# Reshaping a nanobody against a Fusobacterium YopX family protein

Target, a YopX family protein from Fusobacterium (possibly one domain of it): MKYRVWDKVKRRFADNIVLDKDGDLIEFYQGTSDWTYLTPGECVDRYLISMCSLCKDEREQYIYEGDLVRIDSERPLYTVTYEEGKFLLQNDENAVLHDLFEFYPFQLKKVGNIYQN

Starting nanobody: QVQLQESGGGLVQAGGSLRLSCAASERISSINKVGWFRQAPGREREFLAQINFSKNIIYYAESVKDRTTISRDNAKNTVYLEMNNLNADDTGIYFCAAYRRNPFFVSEFYNYWGQGTQVTVSS

Modelled complex:
């Protein structure tokens, strides 16, 4: 399983936070074997998990939940959403919903994400 | 799918106690962890307590740990929250939340939420 962890407090993707099998978060210290479980109070309103679709865009970059993409270089902007194991492309302005897996990498351009704006 | 239903809310006098129930539609033994939260109007959601069944660990928020107890009754598929010495600041909607491991759903710290039960503390 591949994912990113967004830190709402520091406003960056964490590089030392790992999920365990129970959905708890572990903080690791780079270059050591030291780690600790984060408390529920630290986690539930601070960290957002961004799931990787394992699909890539035209530049061979992985597409994650919360990414913003364009299809076929057209103007509408789609948010990648994740619902019950399914990745979707959603645009609220035109009420359009696509399955991400319907597109080849050359059709998709990742232009940002909802976390960093 | 896990469905959660809170009960036991209502009007309570200041200085009193509450005992909330979170009934699960599935056996508690299939659930990894259950937590309790509350939210007052205009405020952010606040963590209160969690019981982690897989690790056999209980967590309490520092602000309430001296007057709060989380417990379970496996026969009734229910997790309880008890809180003593209530005051007006304890008024709000109380939610239970659960996490159950799912091969296709690992993105949230809790993946099931109850609808909430209102607790109102009066003087």
């Amino acid at each position: 399983m591949k994912y990113r962890v967004w830190d709402k407090v520091k406003r960056r993707f964490a590089d030392n936070i790992v999920l365990d099998k129970d959905g708890d978060l572990i903080e690791f210290y780079q270059g050591t074997s030291d780690w600790t479980y984060l408390t529920p109070g630290e986690c539930v309103d601070r960290y957002l998990i961004s799931m990787c679709s394992l699909c890539k865009d035209e530049r061979e970059q992985y597409i994650y939940e919360g990414d913003l993409v364009r299809i076929d270089s057209e103007r509408p902007l789609y948010t990648v959403t994740y619902e019950e194991g399914k990745f979707l492309l959603q645009n609220d302005e035109n009420a359009v919903l696509h399955d991400l897996f319907e597109f080849y990498p050359f059709q998709l351009k990742k232009v940002g994400n909802i976390y960093q704006n | 799918q896990v469905q959660l239903q809170e009960s036991g809310g209502g009007l309570v006098q200041a200085g009193g106690s509450l005992r909330l129930s979170c009934a699960a539609s599935e056996r508690i033994s299939s659930i990894n962890k259950v937590g309790w939260f509350r939210q007052a109007p205009g405020r952010e959601r606040e963590f209160l307590a969690q019981i982690n069944f897989s690790k056999n660990i209980i967590y309490y928020a520092e602000s309430v740990k001296d007057r709060t107890t989380i417990s379970r009754d496996n026969a009734k598929n229910t997790v309880y929250l008890e809180m003593n010495n209530l005051n007006a600041d304890d008024t709000g909607i109380y939610f239970c939340a659960a996490y159950r491991r799912n091969p296709f759903f690992v993105s949230e710290f809790y993946n099931y939420w109850g609808q909430g039960t209102q607790v109102t503390v009066s003087s």

The target site combined an acidic stretch (Asp20, Asp22, Asp24), a helical patch (Pro40, Cys43, Val44) and strands carrying Ile49, Met51 and Tyr82. The nanobody met it with all three CDR loops and some framework. Numbering runs sequentially along each chain, not by an antibody scheme. All structures and outcomes here are computed predictions, untested by experiment.

## Trial 1

The binder received tyrosine in place of Ser54 in CDR2 and valine in place of Phe109 in CDR3. Ser54 had hydrogen-bonded to target Asp22, and Phe109 had covered target Pro40, Cys43 and Val44.

These swaps probably left the binder holding the target far less tightly than the starting design, and were dropped. No reliable pose emerged. Valine may have been too small to cover the helical patch, though neither swap was tested alone.

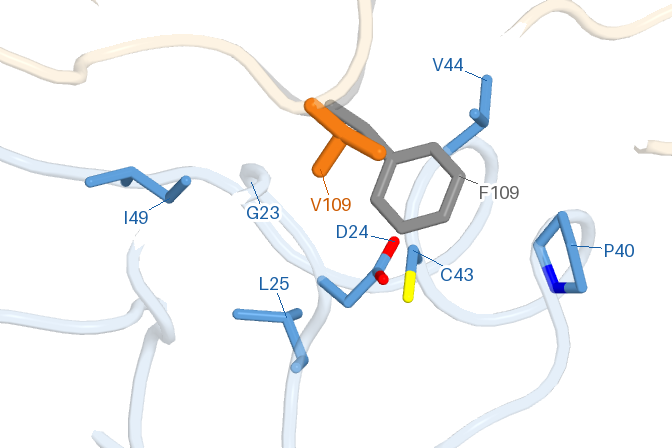
Valine (orange) in place of Phe109 (gray), with target residues in blue, including Pro40, Cys43 and Val44. In every panel, a dashed line is a polar contact in that particular model; the description keeps to bonds found in a majority of the models.

## Trial 2

The starting design took threonine in place of Asn32 in CDR1 and proline in place of Phe105 in CDR3. Asn32 had hydrogen-bonded to target Asp22, while Phe105 had only grazed target Tyr82.

Next to the best design so far, this variant was predicted to bind better, and both swaps were kept. Thr32 hardly reached target Asp22, but Pro105 nestled against target Met1 and Met51, its backbone hydrogen-bonding to Tyr82. Binder Lys33 and Arg101 gained polar contacts with target Asp22, although Arg101 also neared the like-charged target Lys21. Proline may have stiffened the loop while seating it on the nonpolar methionines.

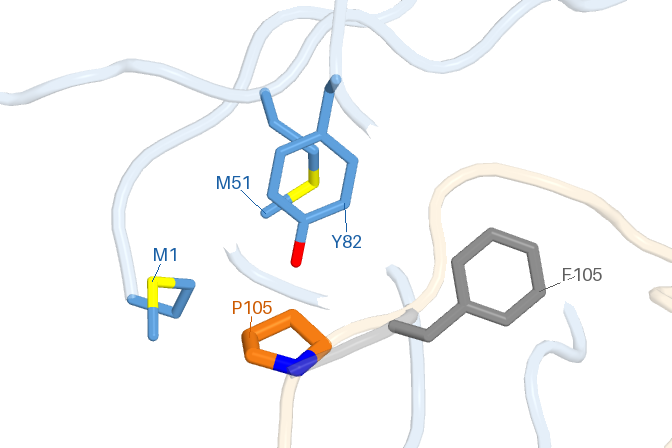
Proline in place of Phe105, with target Met1, Met51 and Tyr82.

## Trial 3

CDR2 received aspartate in place of Asn56, which had no lasting target contact, and phenylalanine in place of Tyr59, which had rested on target Pro40.

According to the prediction, the pair made the binder better at holding the target, and both were carried forward. Asp56 found no partner, Phe59 stayed on target Pro40, and binder Ile57 now leaned on target Tyr37. Losing the hydroxyl may have suited this largely nonpolar spot, but the credit could not be divided.

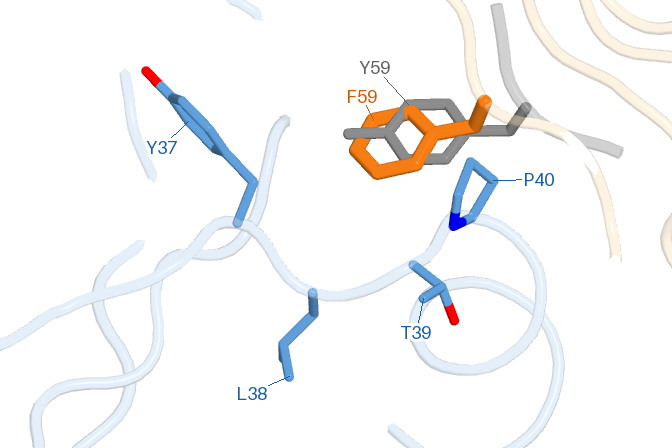
Phenylalanine in place of Tyr59, with target Tyr37, Leu38, Thr39 and Pro40.

## Trial 4

This trial put tyrosine in place of Ser54, tyrosine in place of Asn102 and proline in place of Val106. Ser54 had hydrogen-bonded to target Asp22, and the two CDR3 residues had brushed target Glu84 and Tyr82, respectively.

With these swaps, the modelled binder appeared to bind more tightly, and all three stayed. Neither tyrosine made a lasting contact, and Pro106 only skimmed target Tyr82. Binder Thr32 and Gln50 gained hydrogen bonds to the acidic stretch, while Arg101 lost its salt bridge and Lys55 and Pro105 lost some packing. These mixed contacts did not clearly explain the gain, though a second proline may have steadied CDR3. Tolerance of Tyr54 here pointed to Val109 as the problem in trial 1.

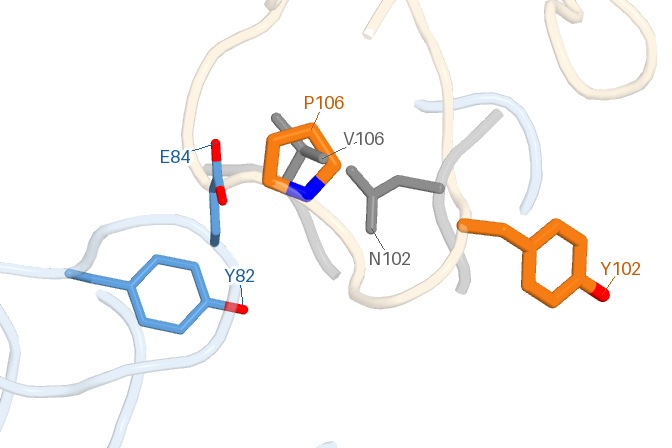
Proline in place of Val106 and tyrosine in place of Asn102, with target Tyr82 and Glu84.

## Trial 5

CDR2 took leucine in place of Gln50 and valine in place of Lys55. Gln50 had hydrogen-bonded to target Asp24 and touched Pro40. Lys55 had formed salt bridges with target Asp20, Asp22 and Asp24 and lain against Tyr37.

When introduced, the swaps severely impaired predicted binding and were discarded. The binder could not be placed with confidence, plausibly because hydrocarbon side chains offered the clustered carboxylates neither charge nor hydrogen bonds.

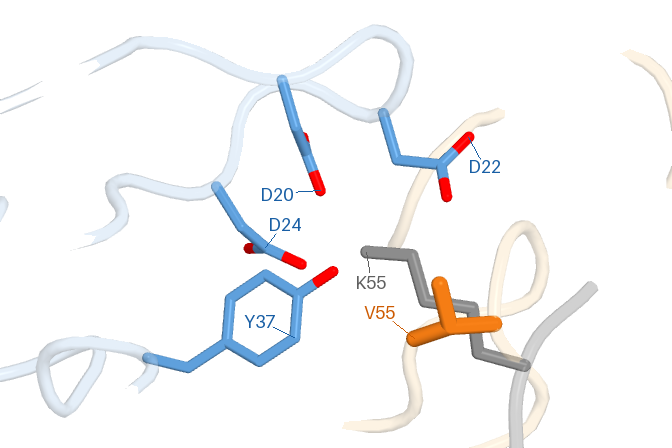
Valine in place of Lys55, laid onto the earlier pose, with target Asp20, Asp22, Asp24 and Tyr37.

## Trial 6

The swaps were tyrosine in place of Asn52 in CDR2 and histidine in place of Phe109. Asn52 had hydrogen-bonded to target Asp22, and Phe109 had spanned target Gly23, Asp24 and the helical patch.

The pair was likely a major setback and was not kept. Its pose was uncertain. Tyrosine may have crowded the acidic stretch, or histidine may have been too polar for the patch.

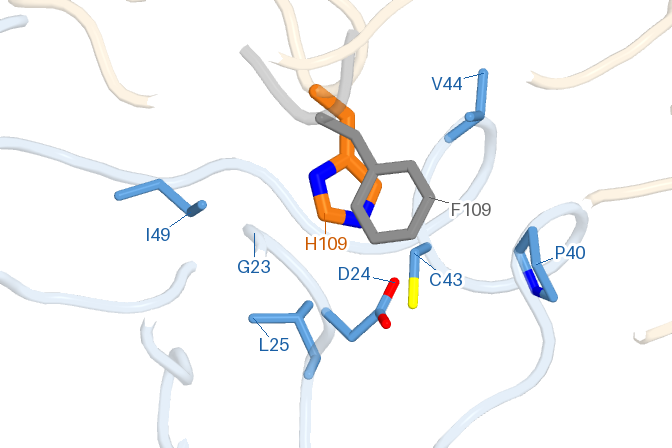
Histidine in place of Phe109, laid onto the earlier pose, with target residues including Pro40, Cys43 and Val44.

## Trial 7

CDR3 received glycine in place of Tyr99, which had lain against target Asp22 and Gly23, and proline in place of Phe104, which had rested on target Glu84 and Gly85.

This probably left the binder gripping far less tightly, so both swaps were dropped. Gly99 had no stable contact, Pro104 merely grazed target Tyr82, and binder Gln50 lost its hydrogen bond to target Asp24. New packing by binder Arg101 and Tyr102 apparently could not replace two aromatic rings.

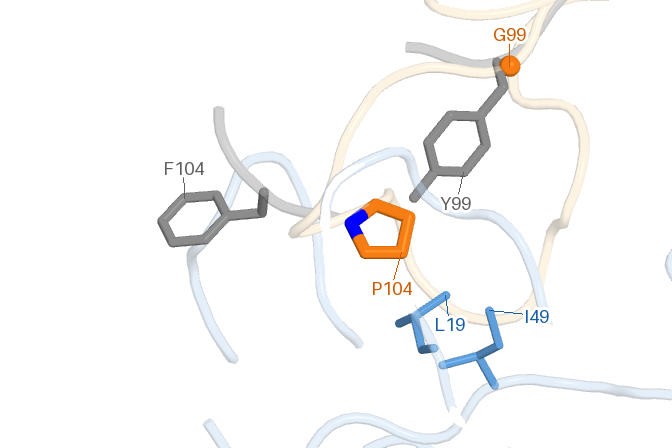
Proline in place of Phe104 and glycine in place of Tyr99, with target Leu19 and Ile49 and the old binder laid onto the new pose.

## Trial 8

The same positions took glutamate in place of Tyr99 and tyrosine in place of Phe104. The old rings had touched target Asp22 and Gly23, and Glu84 and Gly85, respectively.

Next to the best design so far, the variant was predicted to bind far worse and was set aside. No dependable complex resulted. Repulsion between binder Glu99 and the acidic stretch was a plausible cause, though the added hydroxyl could also have mattered.

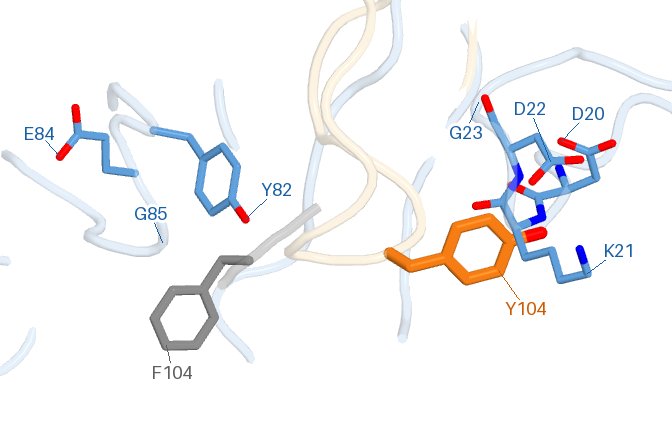
Tyrosine in place of Phe104, laid onto the earlier pose, with target residues including Tyr82, Glu84 and Gly85.

## Trial 9

The binder received isoleucine in place of Lys55, the partner of the target's aspartate cluster, and lysine in place of Phe104, which had lain on target Glu84 and Gly85.

According to the prediction, this made the binder worse at holding the target, and neither swap stayed. The pose shifted, with Ile55 against target Ile49 and Lys104 just reaching target Ile114 and Asn117. Losing the salt bridges may have released the original orientation.

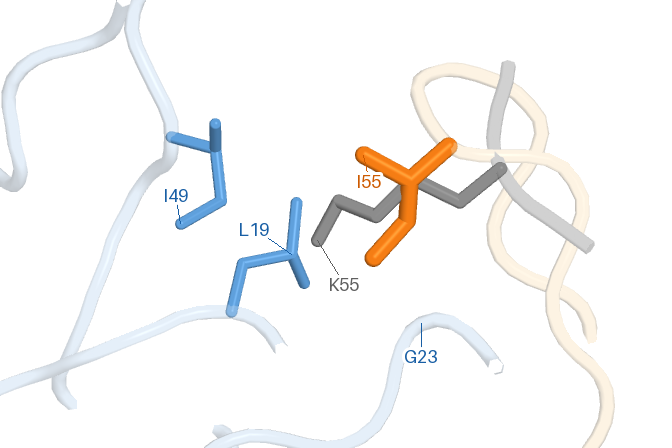
Isoleucine in place of Lys55, with target Leu19, Gly23 and Ile49 and the old binder laid onto the new pose.

## Trial 10

This trial put methionine in place of Phe59 and tyrosine in place of Arg101. Phe59 had covered target Tyr37, Thr39 and Pro40, while Arg101 in CDR3 had lain along target Lys21 and hydrogen-bonded to its backbone.

With these swaps, the modelled binder appeared to bind less tightly, and both were dropped. Met59 kept target Tyr37 and Pro40 but not Thr39, and Tyr101 scarcely met target Lys21. Binder Thr32 and Ile57 also lost contacts. These losses seemingly outweighed a new hydrogen bond from binder Gln1 to target Glu84.

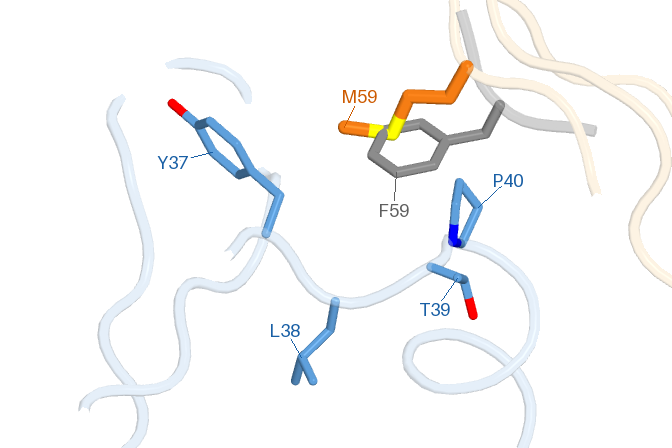
Methionine in place of Phe59, with target Tyr37, Leu38, Thr39 and Pro40.

## Trial 11

The swaps were valine in place of Ile57, which had leaned on target Tyr37, and histidine in place of Tyr99, which had covered target Asp22 and Gly23.

Introduced together, they sharply impaired predicted binding and were discarded. Val57 lost steady contact, and His99 only brushed the old partners. Binder Thr32 and Gln50 lost their hydrogen bonds, although Arg101 regained a salt bridge to target Asp22. Both smaller side chains probably fell short of the surface.

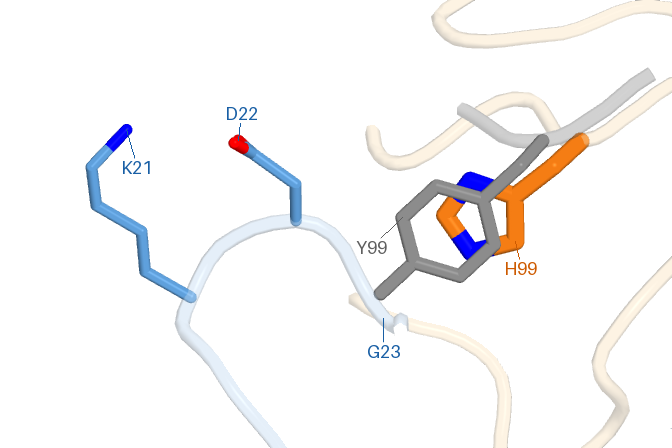
Histidine in place of Tyr99, with target Lys21, Asp22 and Gly23.

## Trial 12

CDR3 took glutamate in place of Phe104 and valine in place of Pro105. Phe104 had rested on target Glu84 and Gly85. Pro105 had touched target Met1 and hydrogen-bonded through its backbone to Tyr82.

This was likely a large setback, and the best design so far stood. No trustworthy pose was found. Target Glu84 may have repelled the new carboxylate, and removing proline may have loosened the loop.

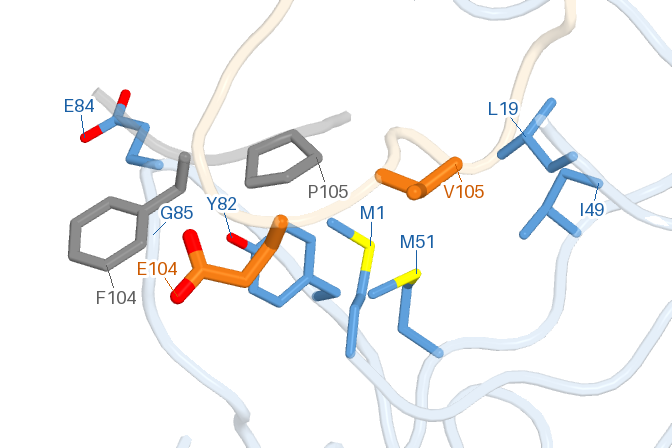
Valine in place of Pro105 and glutamate in place of Phe104, with target residues including Met1, Tyr82 and Glu84.

## Trial 13

The binder received arginine in place of Phe59, tyrosine in place of Phe104 and histidine in place of Phe109. In that order, the rings had covered target Tyr37, Thr39 and Pro40, target Glu84 and Gly85, and the helical patch.

The swaps probably left binding far weaker and were rejected. The complex was poorly defined. Every swap added polarity to a packing contact, which may explain the loss, but none could be singled out.

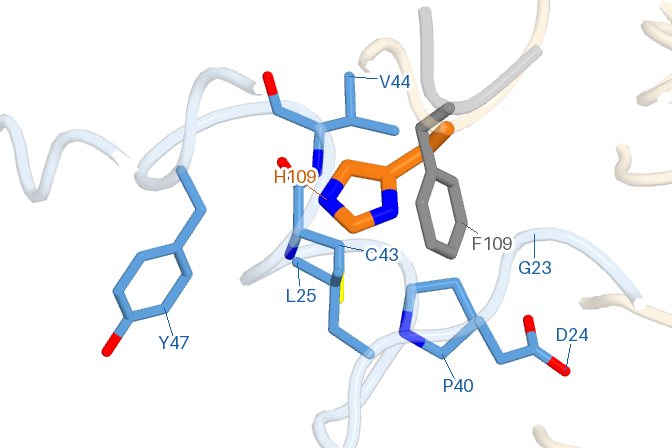
Histidine in place of Phe109, laid onto the earlier pose, with target residues including Leu25, Pro40 and Val44.

## Trial 14

The swaps were serine in place of Phe59, which had covered target Tyr37, Thr39 and Pro40, and glutamate in place of Arg101, which had hydrogen-bonded to the backbone of target Lys21.

Next to the best design so far, this variant was predicted to bind much worse and was dropped. It had no convincing pose. Serine presumably gave up packing, while glutamate would have brought negative charge toward target Asp20 and Asp22.

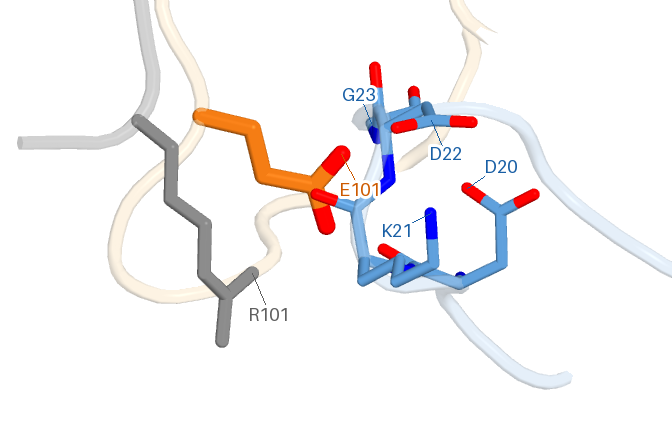
Glutamate in place of Arg101, laid onto the earlier pose, with target Asp20, Lys21, Asp22 and Gly23.

## Trial 15

This trial put asparagine in place of Thr32, threonine in place of Lys33 and valine in place of Ser107. Thr32 and Lys33 had hydrogen-bonded to the target backbone at Asp22 and Gly23, with Lys33 also salt-bridging target Asp24. Ser107 in CDR3 had hydrogen-bonded to target Glu65 and touched Ile49, Met51 and Tyr82.

According to the prediction, the binder became far worse at holding the target, and nothing was kept. Its placement was unreliable. Since the starting design had docked with Asn32, the lost lysine charge or serine hydroxyl seemed the likelier cause.

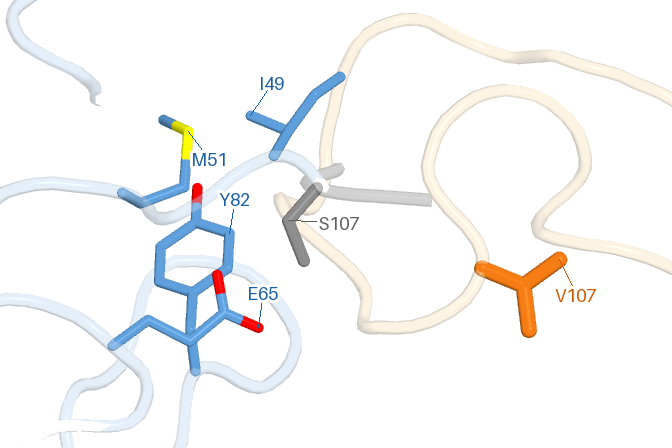
Valine in place of Ser107, laid onto the earlier pose, with target Ile49, Met51, Glu65 and Tyr82.

## Trial 16

The binder took serine in place of Asn52 and arginine in place of Ser107. The old residues had hydrogen-bonded to target Asp22 and Glu65, respectively.

With these swaps, the modelled binder appeared to bind more tightly, and both were carried forward. Ser52 only grazed target Asp24. Arg107 formed a salt bridge with target Glu65, a hydrogen bond to Tyr115 and a backbone-to-backbone hydrogen bond with Ile49. Binder Phe109 also reached target Leu25, and framework Trp113 met target Val44. Arginine's reach and charge plausibly helped, though it was not tested alone.

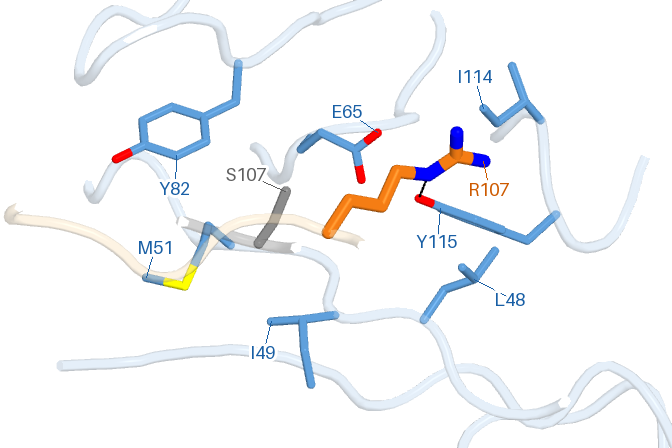
Arginine in place of Ser107, with target residues including Ile49, Glu65 and Tyr115.

## Trial 17

The swaps were glutamine in place of Lys33, phenylalanine in place of Gln50 and tyrosine in place of Phe109. Lys33 and Gln50 had made polar contacts with target Asp24, and Phe109 had covered target Asp24, Leu25 and the helical patch.

Once introduced, they greatly impaired predicted binding and were discarded. No clear pose remained. Target Asp24 would have lost polar partners, and tyrosine's hydroxyl may have fitted poorly in the nonpolar patch.

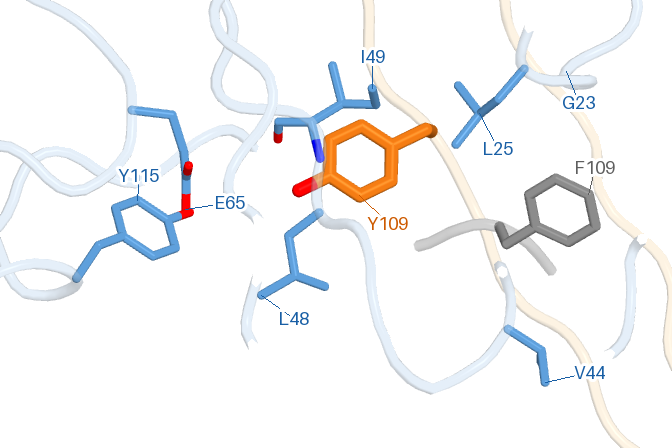
Tyrosine in place of Phe109, laid onto the earlier pose, with target residues including Leu25, Val44 and Ile49.

## Trial 18

The binder received glutamate in place of Gln50, serine in place of Arg101 and tyrosine in place of Phe104. Gln50 had hydrogen-bonded to target Asp24, and Arg101 to the backbone of target Lys21. Phe104 had by now settled on target Met51 and Tyr82.

The combination was likely a severe setback and was not kept. The binding geometry was unresolved. Adding negative charge and removing positive charge beside the acidic stretch offered the simplest explanation.

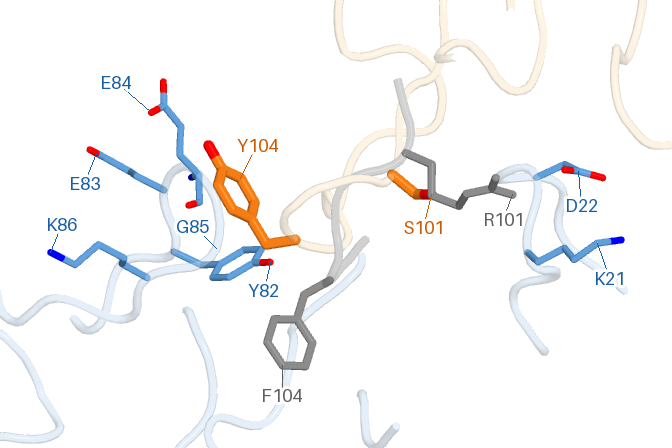
Tyrosine in place of Phe104 and serine in place of Arg101, laid onto the earlier pose, with target residues including Lys21, Asp22 and Tyr82.

## Trial 19

This trial put tyrosine in place of Thr32, methionine in place of Phe59 and isoleucine in place of Pro105. Thr32 had held target Asp22, Phe59 had covered target Tyr37, Thr39 and Pro40, and Pro105 had sat against target Met1, Leu19 and Met51.

These swaps probably left the binder holding far less tightly, and were dropped. No credible pose emerged. Met59 had still allowed docking in trial 10, so bulk at binder position 32 or the loss of proline may have added to the damage.

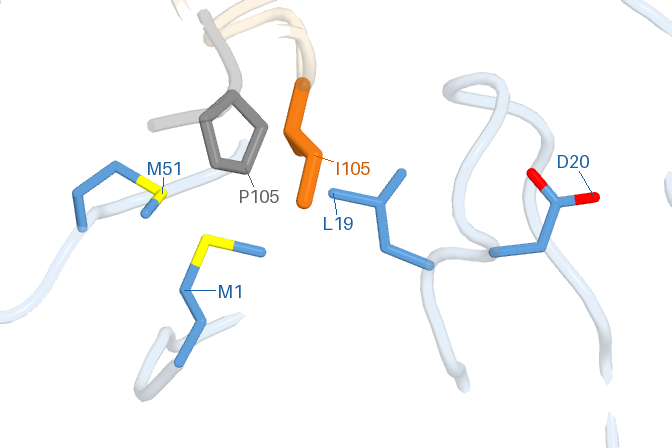
Isoleucine in place of Pro105, with target Met1, Leu19, Asp20 and Met51.

## What this target wants from a binder

The best design overall came from trial 16 and combined the swaps of trials 2, 3, 4 and 16. It had a confidently modelled interface and was predicted to bind far better than the start.

Final nanobody: QVQLQESGGGLVQAGGSLRLSCAASERISSITKVGWFRQAPGREREFLAQISFYKDIIFYAESVKDRTTISRDNAKNTVYLEMNNLNADDTGIYFCAAYRRYPFPPREFYNYWGQGTQVTVSS

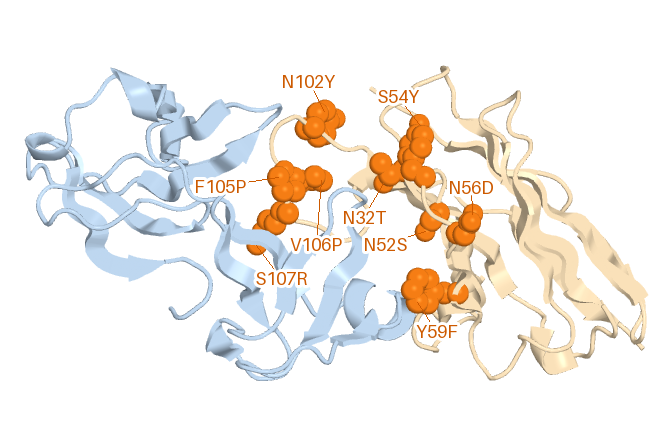
The final complex, with the target pale blue, the binder pale orange and the side chains that differ from the start as orange spheres.

At the target's acidic stretch, the predictions favored positive charge and hydrogen-bond donors: binder Lys33 and Lys55, supported by Thr32, Gln50 and Arg101, with the ring of Tyr99 alongside. They also favored a design with a long, positive side chain, Arg107, facing target Glu65.

For packing, they favored binder Phe109 on the helical patch, flanked by framework aromatics, and Ile57 and Phe59 around target Tyr37. Binder Phe104 and the rigid Pro105 covered the surface around target Met51.

Variants were predicted to fare worse when they put glutamate at binder positions 50, 99, 101 or 104, removed either interface lysine, or made the contacting rings smaller or more polar. Because swaps always came in groups, these preferences are firmer as a pattern than for any single residue.